The starting design was a 74-residue minibinder whose third helix lay against its target, an outer membrane protein beta-barrel domain-containing protein from Cytophagales.

Target sequence: MFLVINCLFQVESFGQEVDTLKNLSATKVDTLKADKKSAWKPVLYGLRVGVDLVYPVRRLINNDLEQYEITADLDLGRFMVVADYGIADYNLDHLSGSLMNISGSYFRVGGDVNFNIKDPRNFVMFVGLRYARAYYDSKFSYNYEDEFFGSVDQTDVDEGVNSRWFELNAGIKVGVLKNVFLGFTGRLAFLNRVNNASTNDAYRVPGYGINDGASWGFNYYVFYRIPFKQLQSNN

Starting binder sequence: MKEIVKKMMKILKKLYKESDYKDYKVVKIIYKIIKKLLKKLLKKVDEDDDDEVSKLYYLAVPAVQFFYHVLFPQ

Here is the predicted structure of the unmutated complex.
Amino acid sequence: MFLVINCLFQVESFGQEVDTLKNLSATKVDTLKADKKSAWKPVLYGLRVGVDLVYPVRRLINNDLEQYEITADLDLGRFMVVADYGIADYNLDHLSGSLMNISGSYFRVGGDVNFNIKDPRNFVMFVGLRYARAYYDSKFSYNYEDEFFGSVDQTDVDEGVNSRWFELNAGIKVGVLKNVFLGFTGRLAFLNRVNNASTNDAYRVPGYGINDGASWGFNYYVFYRIPFKQLQSNN
Amino acid sequence: MKEIVKKMMKILKKLYKESDYKDYKVVKIIYKIIKKLLKKLLKKVDEDDDDEVSKLYYLAVPAVQFFYHVLFPQ
């Protein structure tokens, strides 16, 4: 239900951008032979630094999934360069009487296109791509009854596990106060490759989600913008 | 738009009532904040204030989704 509402919202905005691109493409073909120096100049508007809200708030009600993430974007006008960094410590009751701990860190780097035309410095609607990696340890603890020794505790450990994946991102960033934004990012993560896992596959990969062929993820950020250049209309 | 906002209010109420965490103060506070946001949005829809409706709607949808993910993380 929430995904349908978000898809409808983004489809309307994307349709507006697609029409603009089609018009530009037709014009560009007509003038290609006449003008080879048509280039845009990126303008550095500012740096937004933000933190994820869901997991810190959830820590107040449940501590099974501890996670903290910071994000930064460099606003270049139509494009943004984005980097995310997070740490995670998951304590999961995997099966009745057994425990799984997954702890580590992750990062994402990539870029976004802001396709909002009206007030794009304070209302961002974006799509983008990420390259991501995670580095984590996985521990699986369980107990079994041995006929000779009785109750035996066992812990299987994979240290130095790493993953890499790619993401398709879409979302919004809305200015709510001077230089303060609230952001929403939807993520489709895919092509996760796990290395150095020798005993068990981790159920959950930091920054990726449930360890599956594709994983949906969502982030809710609060940002502060550091303006580098005075924001002004070039119209 | 009025029907969409009313549906969001029903969804928010259902999420709160069906959660295992409704006795937590932080969950109550977030529920009340989002409820106030939706009431303000509904009022602006009734007043035909299209600019304010657009701003509040873009905040309200992610706010309800945020509440969902606080209660039911992926």

Along that helix, binder Y58, L59 and P62 rested on hydrophobic side chains of the target's strands. Binder F66 and H69 spanned target Y220 and a helical stretch around target V54, while binder V70 touched target V57. Outside the helix, binder Y21, Y24, V26 and V27 gathered around target L60 and I61.

Nothing was assayed: all structures and effects on binding were a model's predictions. Each step applied mutations to the incumbent, the best binder so far.

In step 1, V61→Q + V64→D + Q74→L seemed to diminish predicted affinity sharply. Binder V61 had touched target I5, Q74 had made a backbone hydrogen bond to target R204, and V64 had no steady partner. The variant could not be placed reliably, so its contacts were unknown. Replacing two valines with polar side chains, one charged, plausibly suited this oily surface poorly.

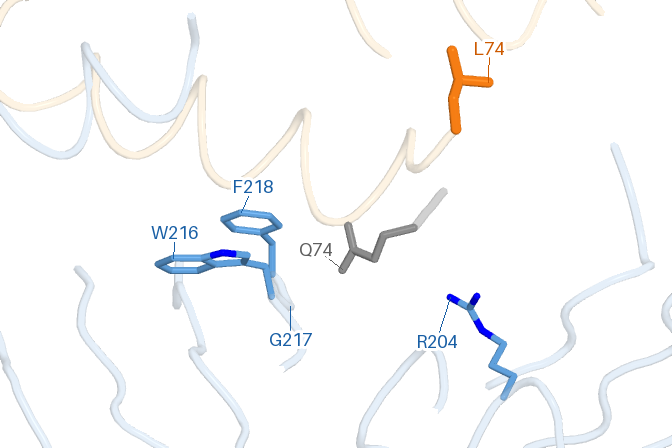
Q74→L near target R204, W216, G217 and F218, with the variant laid onto the earlier pose (old side chain gray, new orange, target residues blue). In every panel, a dashed line is a polar contact in that particular model; some don't hold up in repeat predictions, and the text doesn't count them.

Bearing Y58→V + H69→K in step 2, the binder was predicted to bind much less strongly. Binder Y58 had covered target F9, F123 and M125, whereas valine reached only F123. Lysine kept target V54 and found Y55 and the F218 backbone, but gave up histidine's packing and hydrogen bond with target Y220. The binder shifted, and losing either ring could have been responsible.

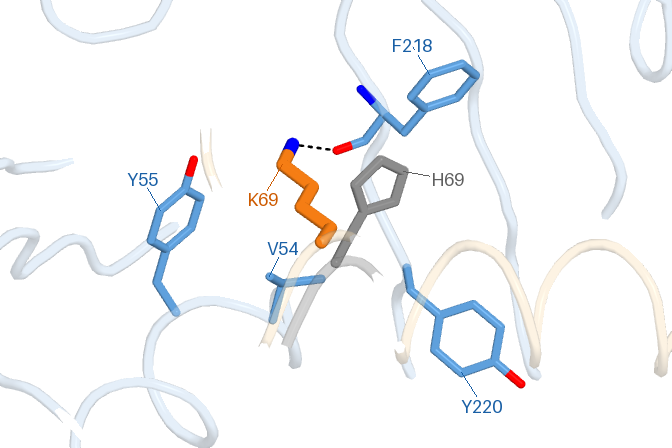
H69→K among target V54, Y55, F218 and Y220.

Versus the incumbent, step 3's V27→R + Y58→P + L71→V variant was modelled as a far weaker binder. Arginine only grazed target I61, where valine had packed, and proline retained only target F123. The binder moved, and its backbone hydrogen bond at position 71 switched from target R58 to N62. Proline lacks a backbone NH, so it may have strained the helix besides covering less surface.

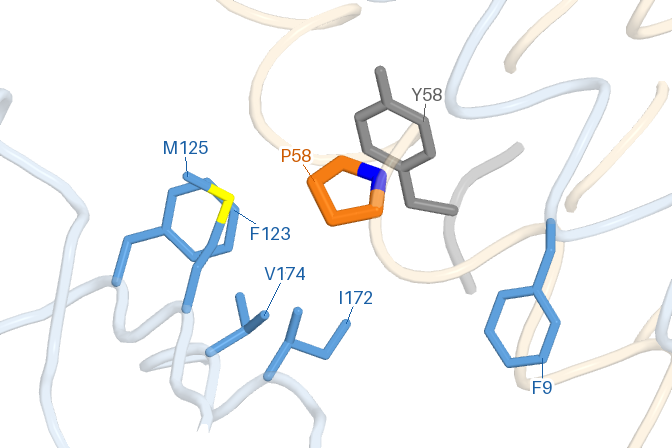
Y58→P beside target F9, F123, M125, I172 and V174.

In step 4, Y21→M + Y58→L was expected to leave the binder less able to bind. Methionine preserved packing against target I61 but not the tyrosine's hydrogen bonds to target R58 and N62. Leucine left target F9, F123 and M125 for I172 and V174. Hydrophobicity alone was apparently insufficient at one or both positions.

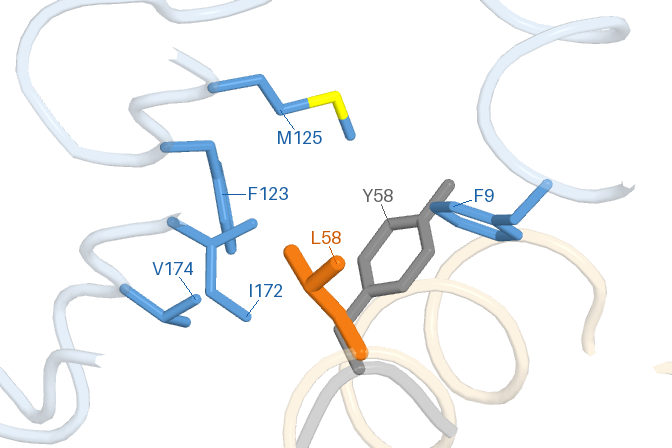
Y58→L with target F9, F123, M125, I172 and V174.

Step 5's V26→F + P62→Y appeared to lower computed affinity. Phenylalanine added target I61 to its L60 contact. Binder P62 had touched only target F184, while tyrosine also reached L182, G183 and Y220 and hydrogen-bonded to the target backbone. Elsewhere, however, binder V27, L59 and L71 lost their respective contacts with target I61, V174 and R58. The bulky rings may have gained their contacts at their neighbours' expense.

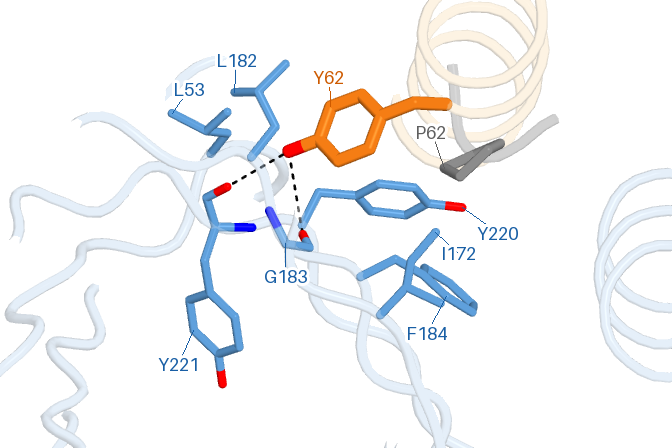
P62→Y near target L182, G183, F184, Y220 and Y221.

With P62→V + V70→P in step 6, the binder was predicted to hold the target far less strongly. Valine at 62 kept target F184 and added I172 and Y220. Proline at 70, though, lost both the packing against target V57 and the backbone hydrogen bond to target R58. The pose changed and binder F66 left target L53, suggesting that proline had distorted this end of the helix.

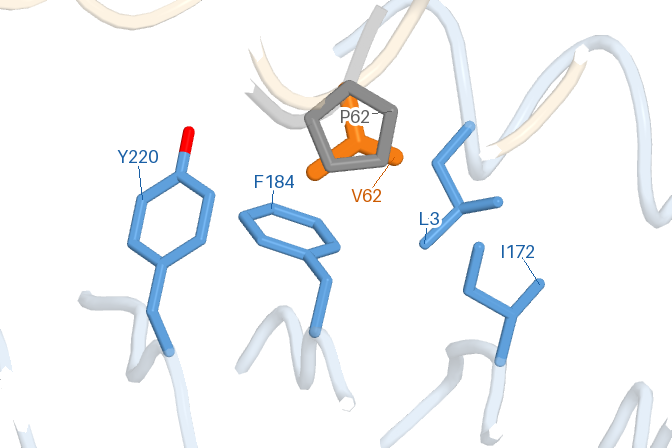
P62→V among target L3, I172, F184 and Y220.

Against the incumbent, step 7's Y57→L + V61→I variant was modelled as about an equally good binder. Binder position 57 had no steady partner before or after. Isoleucine lost valine's contact with target I5, and binder Q65 lost its backbone hydrogen bond to target Y220, so neither interaction looked essential. The starting design stayed the incumbent.

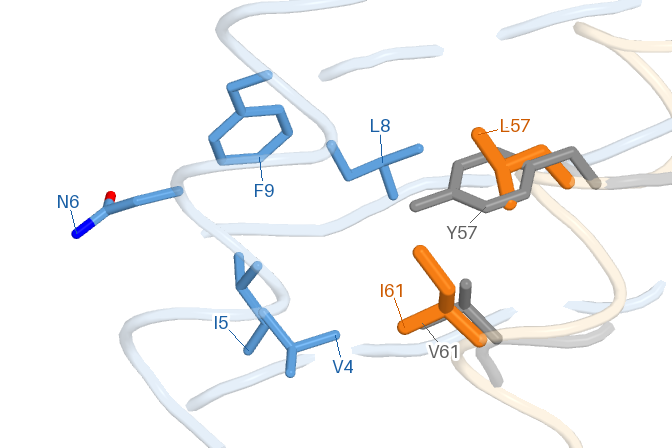
V61→I and Y57→L beside target V4, I5, N6, L8 and F9.

In step 8, F66→Q + L71→I was predicted to leave the binder much less able to bind. Binder F66 had nestled against target L53, V54 and Y220, whereas L71 had bonded to target R58 through its backbone. No dependable pose emerged for the variant. Exchanging a well-packed ring for a polar amide was the likelier cause, although neither mutation was tried alone.

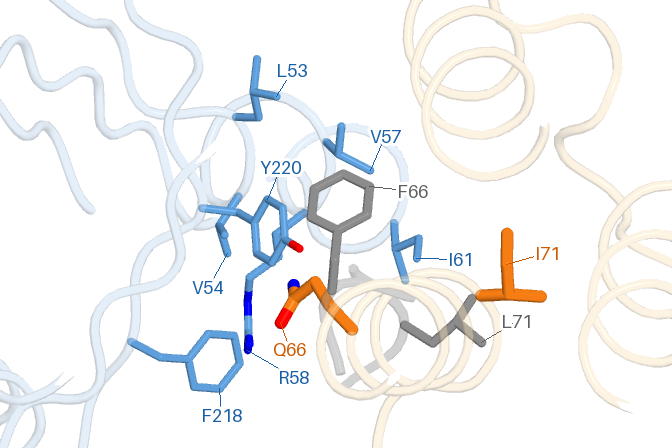
F66→Q and L71→I near target L53, V54, R58 and Y220.

Step 9's Y24→L + V61→A + Y68→E seemed to cut modelled affinity greatly. Leucine still touched target I61, alanine lost target I5, and position 68 had no steady contact in either form. Yet the binder shifted, and its H69 came away from target Y220. Because the I5 contact had looked dispensable, suspicion fell on the new charge beside binder H69, though the contacts could not settle it.

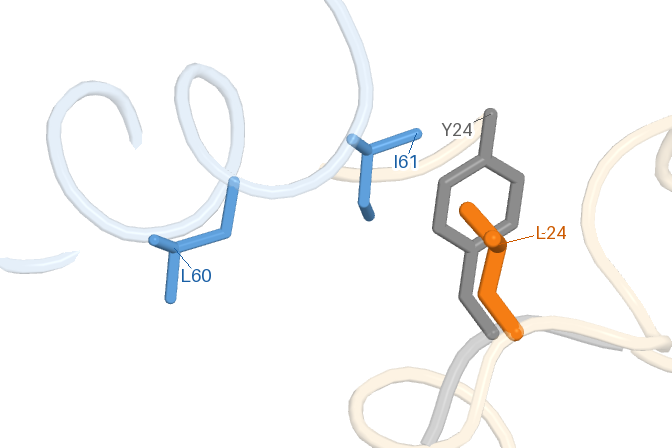
Y24→L beside target L60 and I61.

Carrying L15→Y + L71→Q in step 10, the binder bound with essentially unchanged predicted strength, and the mutations were not kept. Binder position 15 remained without a steady partner. Glutamine at 71 preserved the hydrogen bond to target R58, understandably, since that bond used the backbone. Small gains and losses elsewhere apparently balanced out.

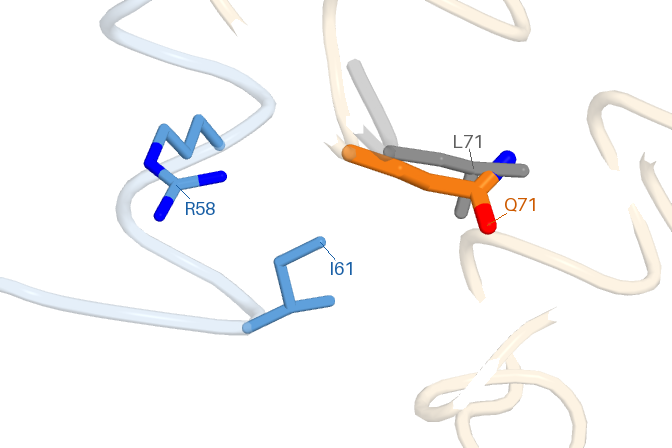
L71→Q beside target R58 and I61.

Compared with the incumbent, step 11's Y21→V + Q65→E variant was computed to be much the weaker binder. Valine kept target I61 but, like methionine earlier, lost the hydrogen bonds to target R58 and N62. Binder Q65 had lain against target Y220, while glutamate only brushed it and target M1, V4 and F184 in a shifted pose. Both the missing bonds and a charge among nonpolar groups could have contributed.

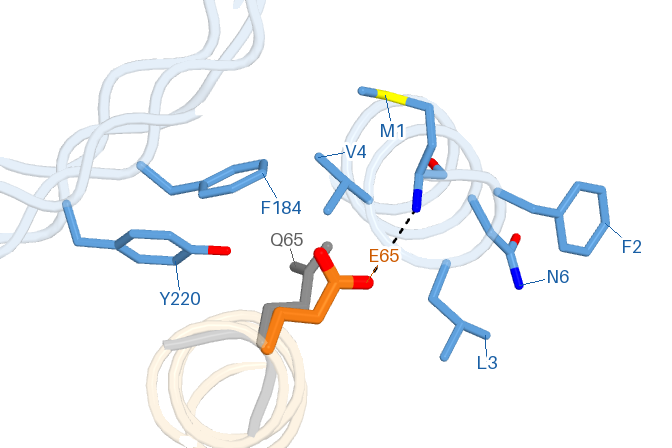
Q65→E near target M1, V4, F184 and Y220.

In step 12, A63→H + Q65→P was expected to leave the binder better able to bind. Alanine had made no steady contact, but histidine packed against target F184 and Y220 and hydrogen-bonded to the latter. A ring bearing polar nitrogens suits such a pair of aromatics, one offering a hydroxyl. Position 65 moved from target Y220 to F218. As the binder resettled, its K55 reached target V174 and G175, and its H69 gave up the hydrogen bond to target Y220. Neither mutation could be credited alone, and both went forward in the new incumbent.

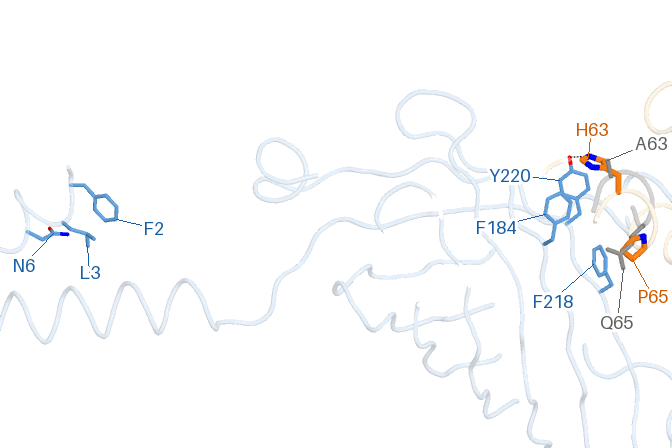
Q65→P and A63→H among target F184, F218 and Y220.

Step 13's V26→F + D51→N + K55→R appeared to diminish predicted affinity. In the incumbent, binder D51 formed a salt bridge with target K118, which neutral asparagine reduced to a hydrogen bond. Arginine kept lysine's contacts and added the backbone of target N122. Phenylalanine stayed on target L60, but binder Y21 lost its bond to target R58. The missing charge pair or the bulk at position 26 might explain the decline.

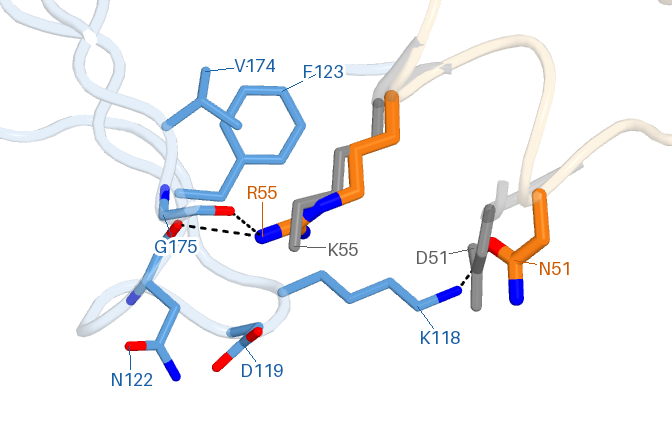
K55→R and D51→N near target K118, N122, V174 and G175.

Bearing Y58→F + P62→G + F67→L in step 14, the binder was modelled to bind about as strongly as the incumbent, which stayed in place. Phenylalanine held target F123 and M125, though not I172, suggesting that the ring mattered more than tyrosine's hydroxyl. Glycine only skimmed target F184, where proline had packed, and binder position 67 had no steady partner either way.

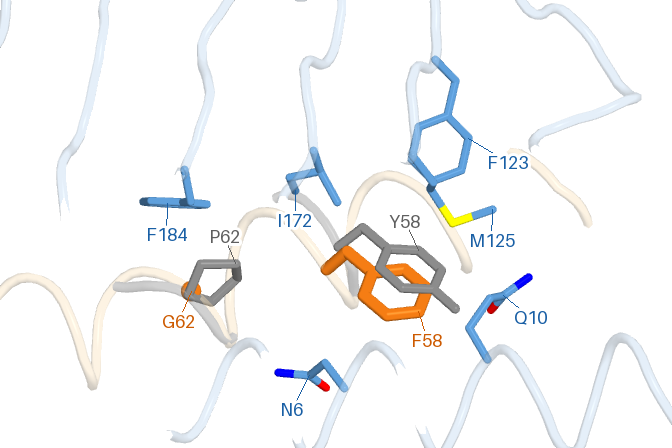
Y58→F and P62→G near target F123, M125, I172 and F184, with the old binder laid onto the new pose.

Versus the incumbent, step 15's V70→E + L71→A + Q74→W variant was predicted to be far weaker. Binder V70 had sat against target V54, V57 and R58, and the three original residues had made backbone hydrogen bonds to target R58 or R204. The variant's placement was too uncertain to read. Burying a carboxylate costs it its surrounding water, which made glutamate in valine's hydrophobic niche a reasonable suspect.

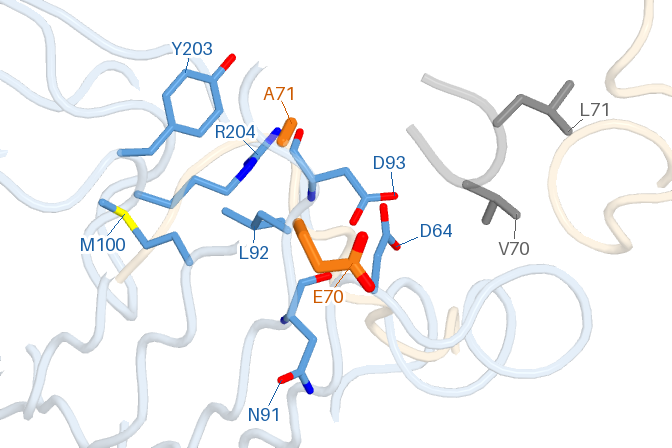
V70→E and L71→A, with the variant laid onto the earlier pose and target residues including D64, N91, Y203 and R204.

In step 16, K7→Q + P65→M + P73→L was computed to leave the binder less able to bind. Position 7 had no steady contact before or after, and methionine kept target F218. Leucine retained packing against target R58 and L65 but lost proline's backbone hydrogen bond to target R204. The binder shifted, breaking the salt bridge to target K118. Proline's rigidity may have helped position the binder's tail.

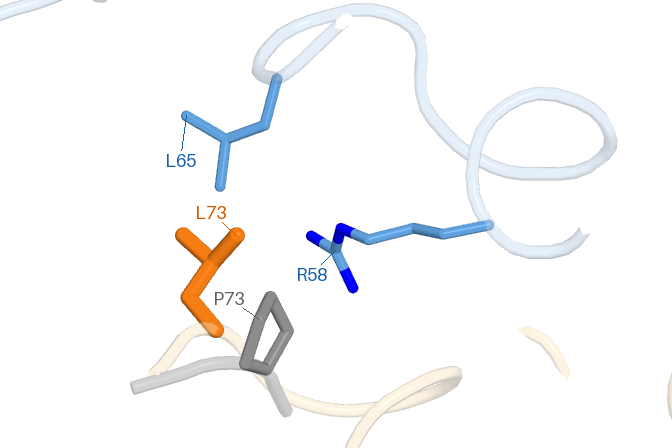
P73→L beside target R58 and L65, with the old binder laid onto the new pose.

Step 17's K55→R + P62→G + P65→M seemed to enhance predicted affinity, and all three mutations were kept. Methionine took over proline's contact with target F218. Arginine touched target V174 and G175 more lightly than lysine had, and glycine scarcely met target F184. Binder L59 moved from target V176 and L182 onto F184, perhaps using room that glycine had freed. These contacts did not clearly explain the gain. Each mutation had already appeared in a variant that failed to improve, so its effect probably depended on its companions.

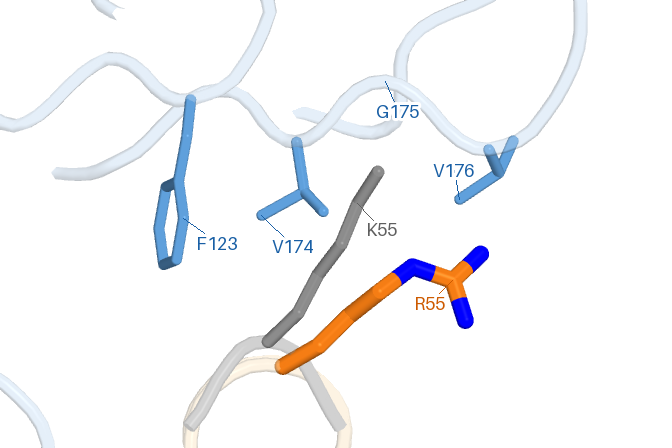
K55→R beside target F123, V174, G175 and V176.

That variant was the best overall. It differed from the start by K55→R + P62→G + A63→H + Q65→M and was predicted to bind far better, with a confidently modelled interface.

Final binder sequence: MKEIVKKMMKILKKLYKESDYKDYKVVKIIYKIIKKLLKKLLKKVDEDDDDEVSRLYYLAVGHVMFFYHVLFPQ

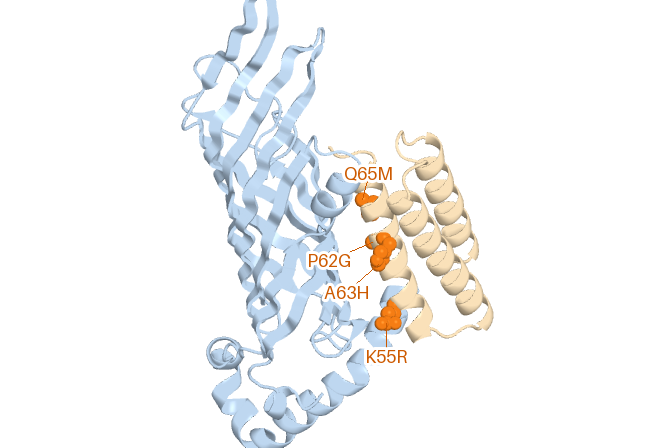
The whole final complex, with the target pale blue, the binder pale orange and side chains that differ from the start as orange spheres.

Taken together, the predictions favored a largely hydrophobic helix face with a few well-placed hydrogen bonds. Against the strands, that meant an aromatic ring at binder position 58 for target F123 and M125, leucine at 59 for target V174 and F184, and histidine at 63 for target F184 and Y220, paired with a nonpolar residue at 65 for target F218. Binder H69 also lay on that F218. Against the target's helical stretch, they favored phenylalanine at binder position 66, valine at 70 and a hydrogen-bonding tyrosine at 21, with binder Y24, V26 and V27 covering target L60 and I61. Binder P73 and Q74 held the tail near target R58 and R204.

The predictions disfavored new charges at binder positions 64, 65 and 68 to 70, proline at 58 or 70, large rings at 26 or 62, and loss of the rings at 21, 58 or 66. Binder positions 15, 57 and 67 tolerated the changes tried. Because every step combined mutations, each of these preferences remained an inference.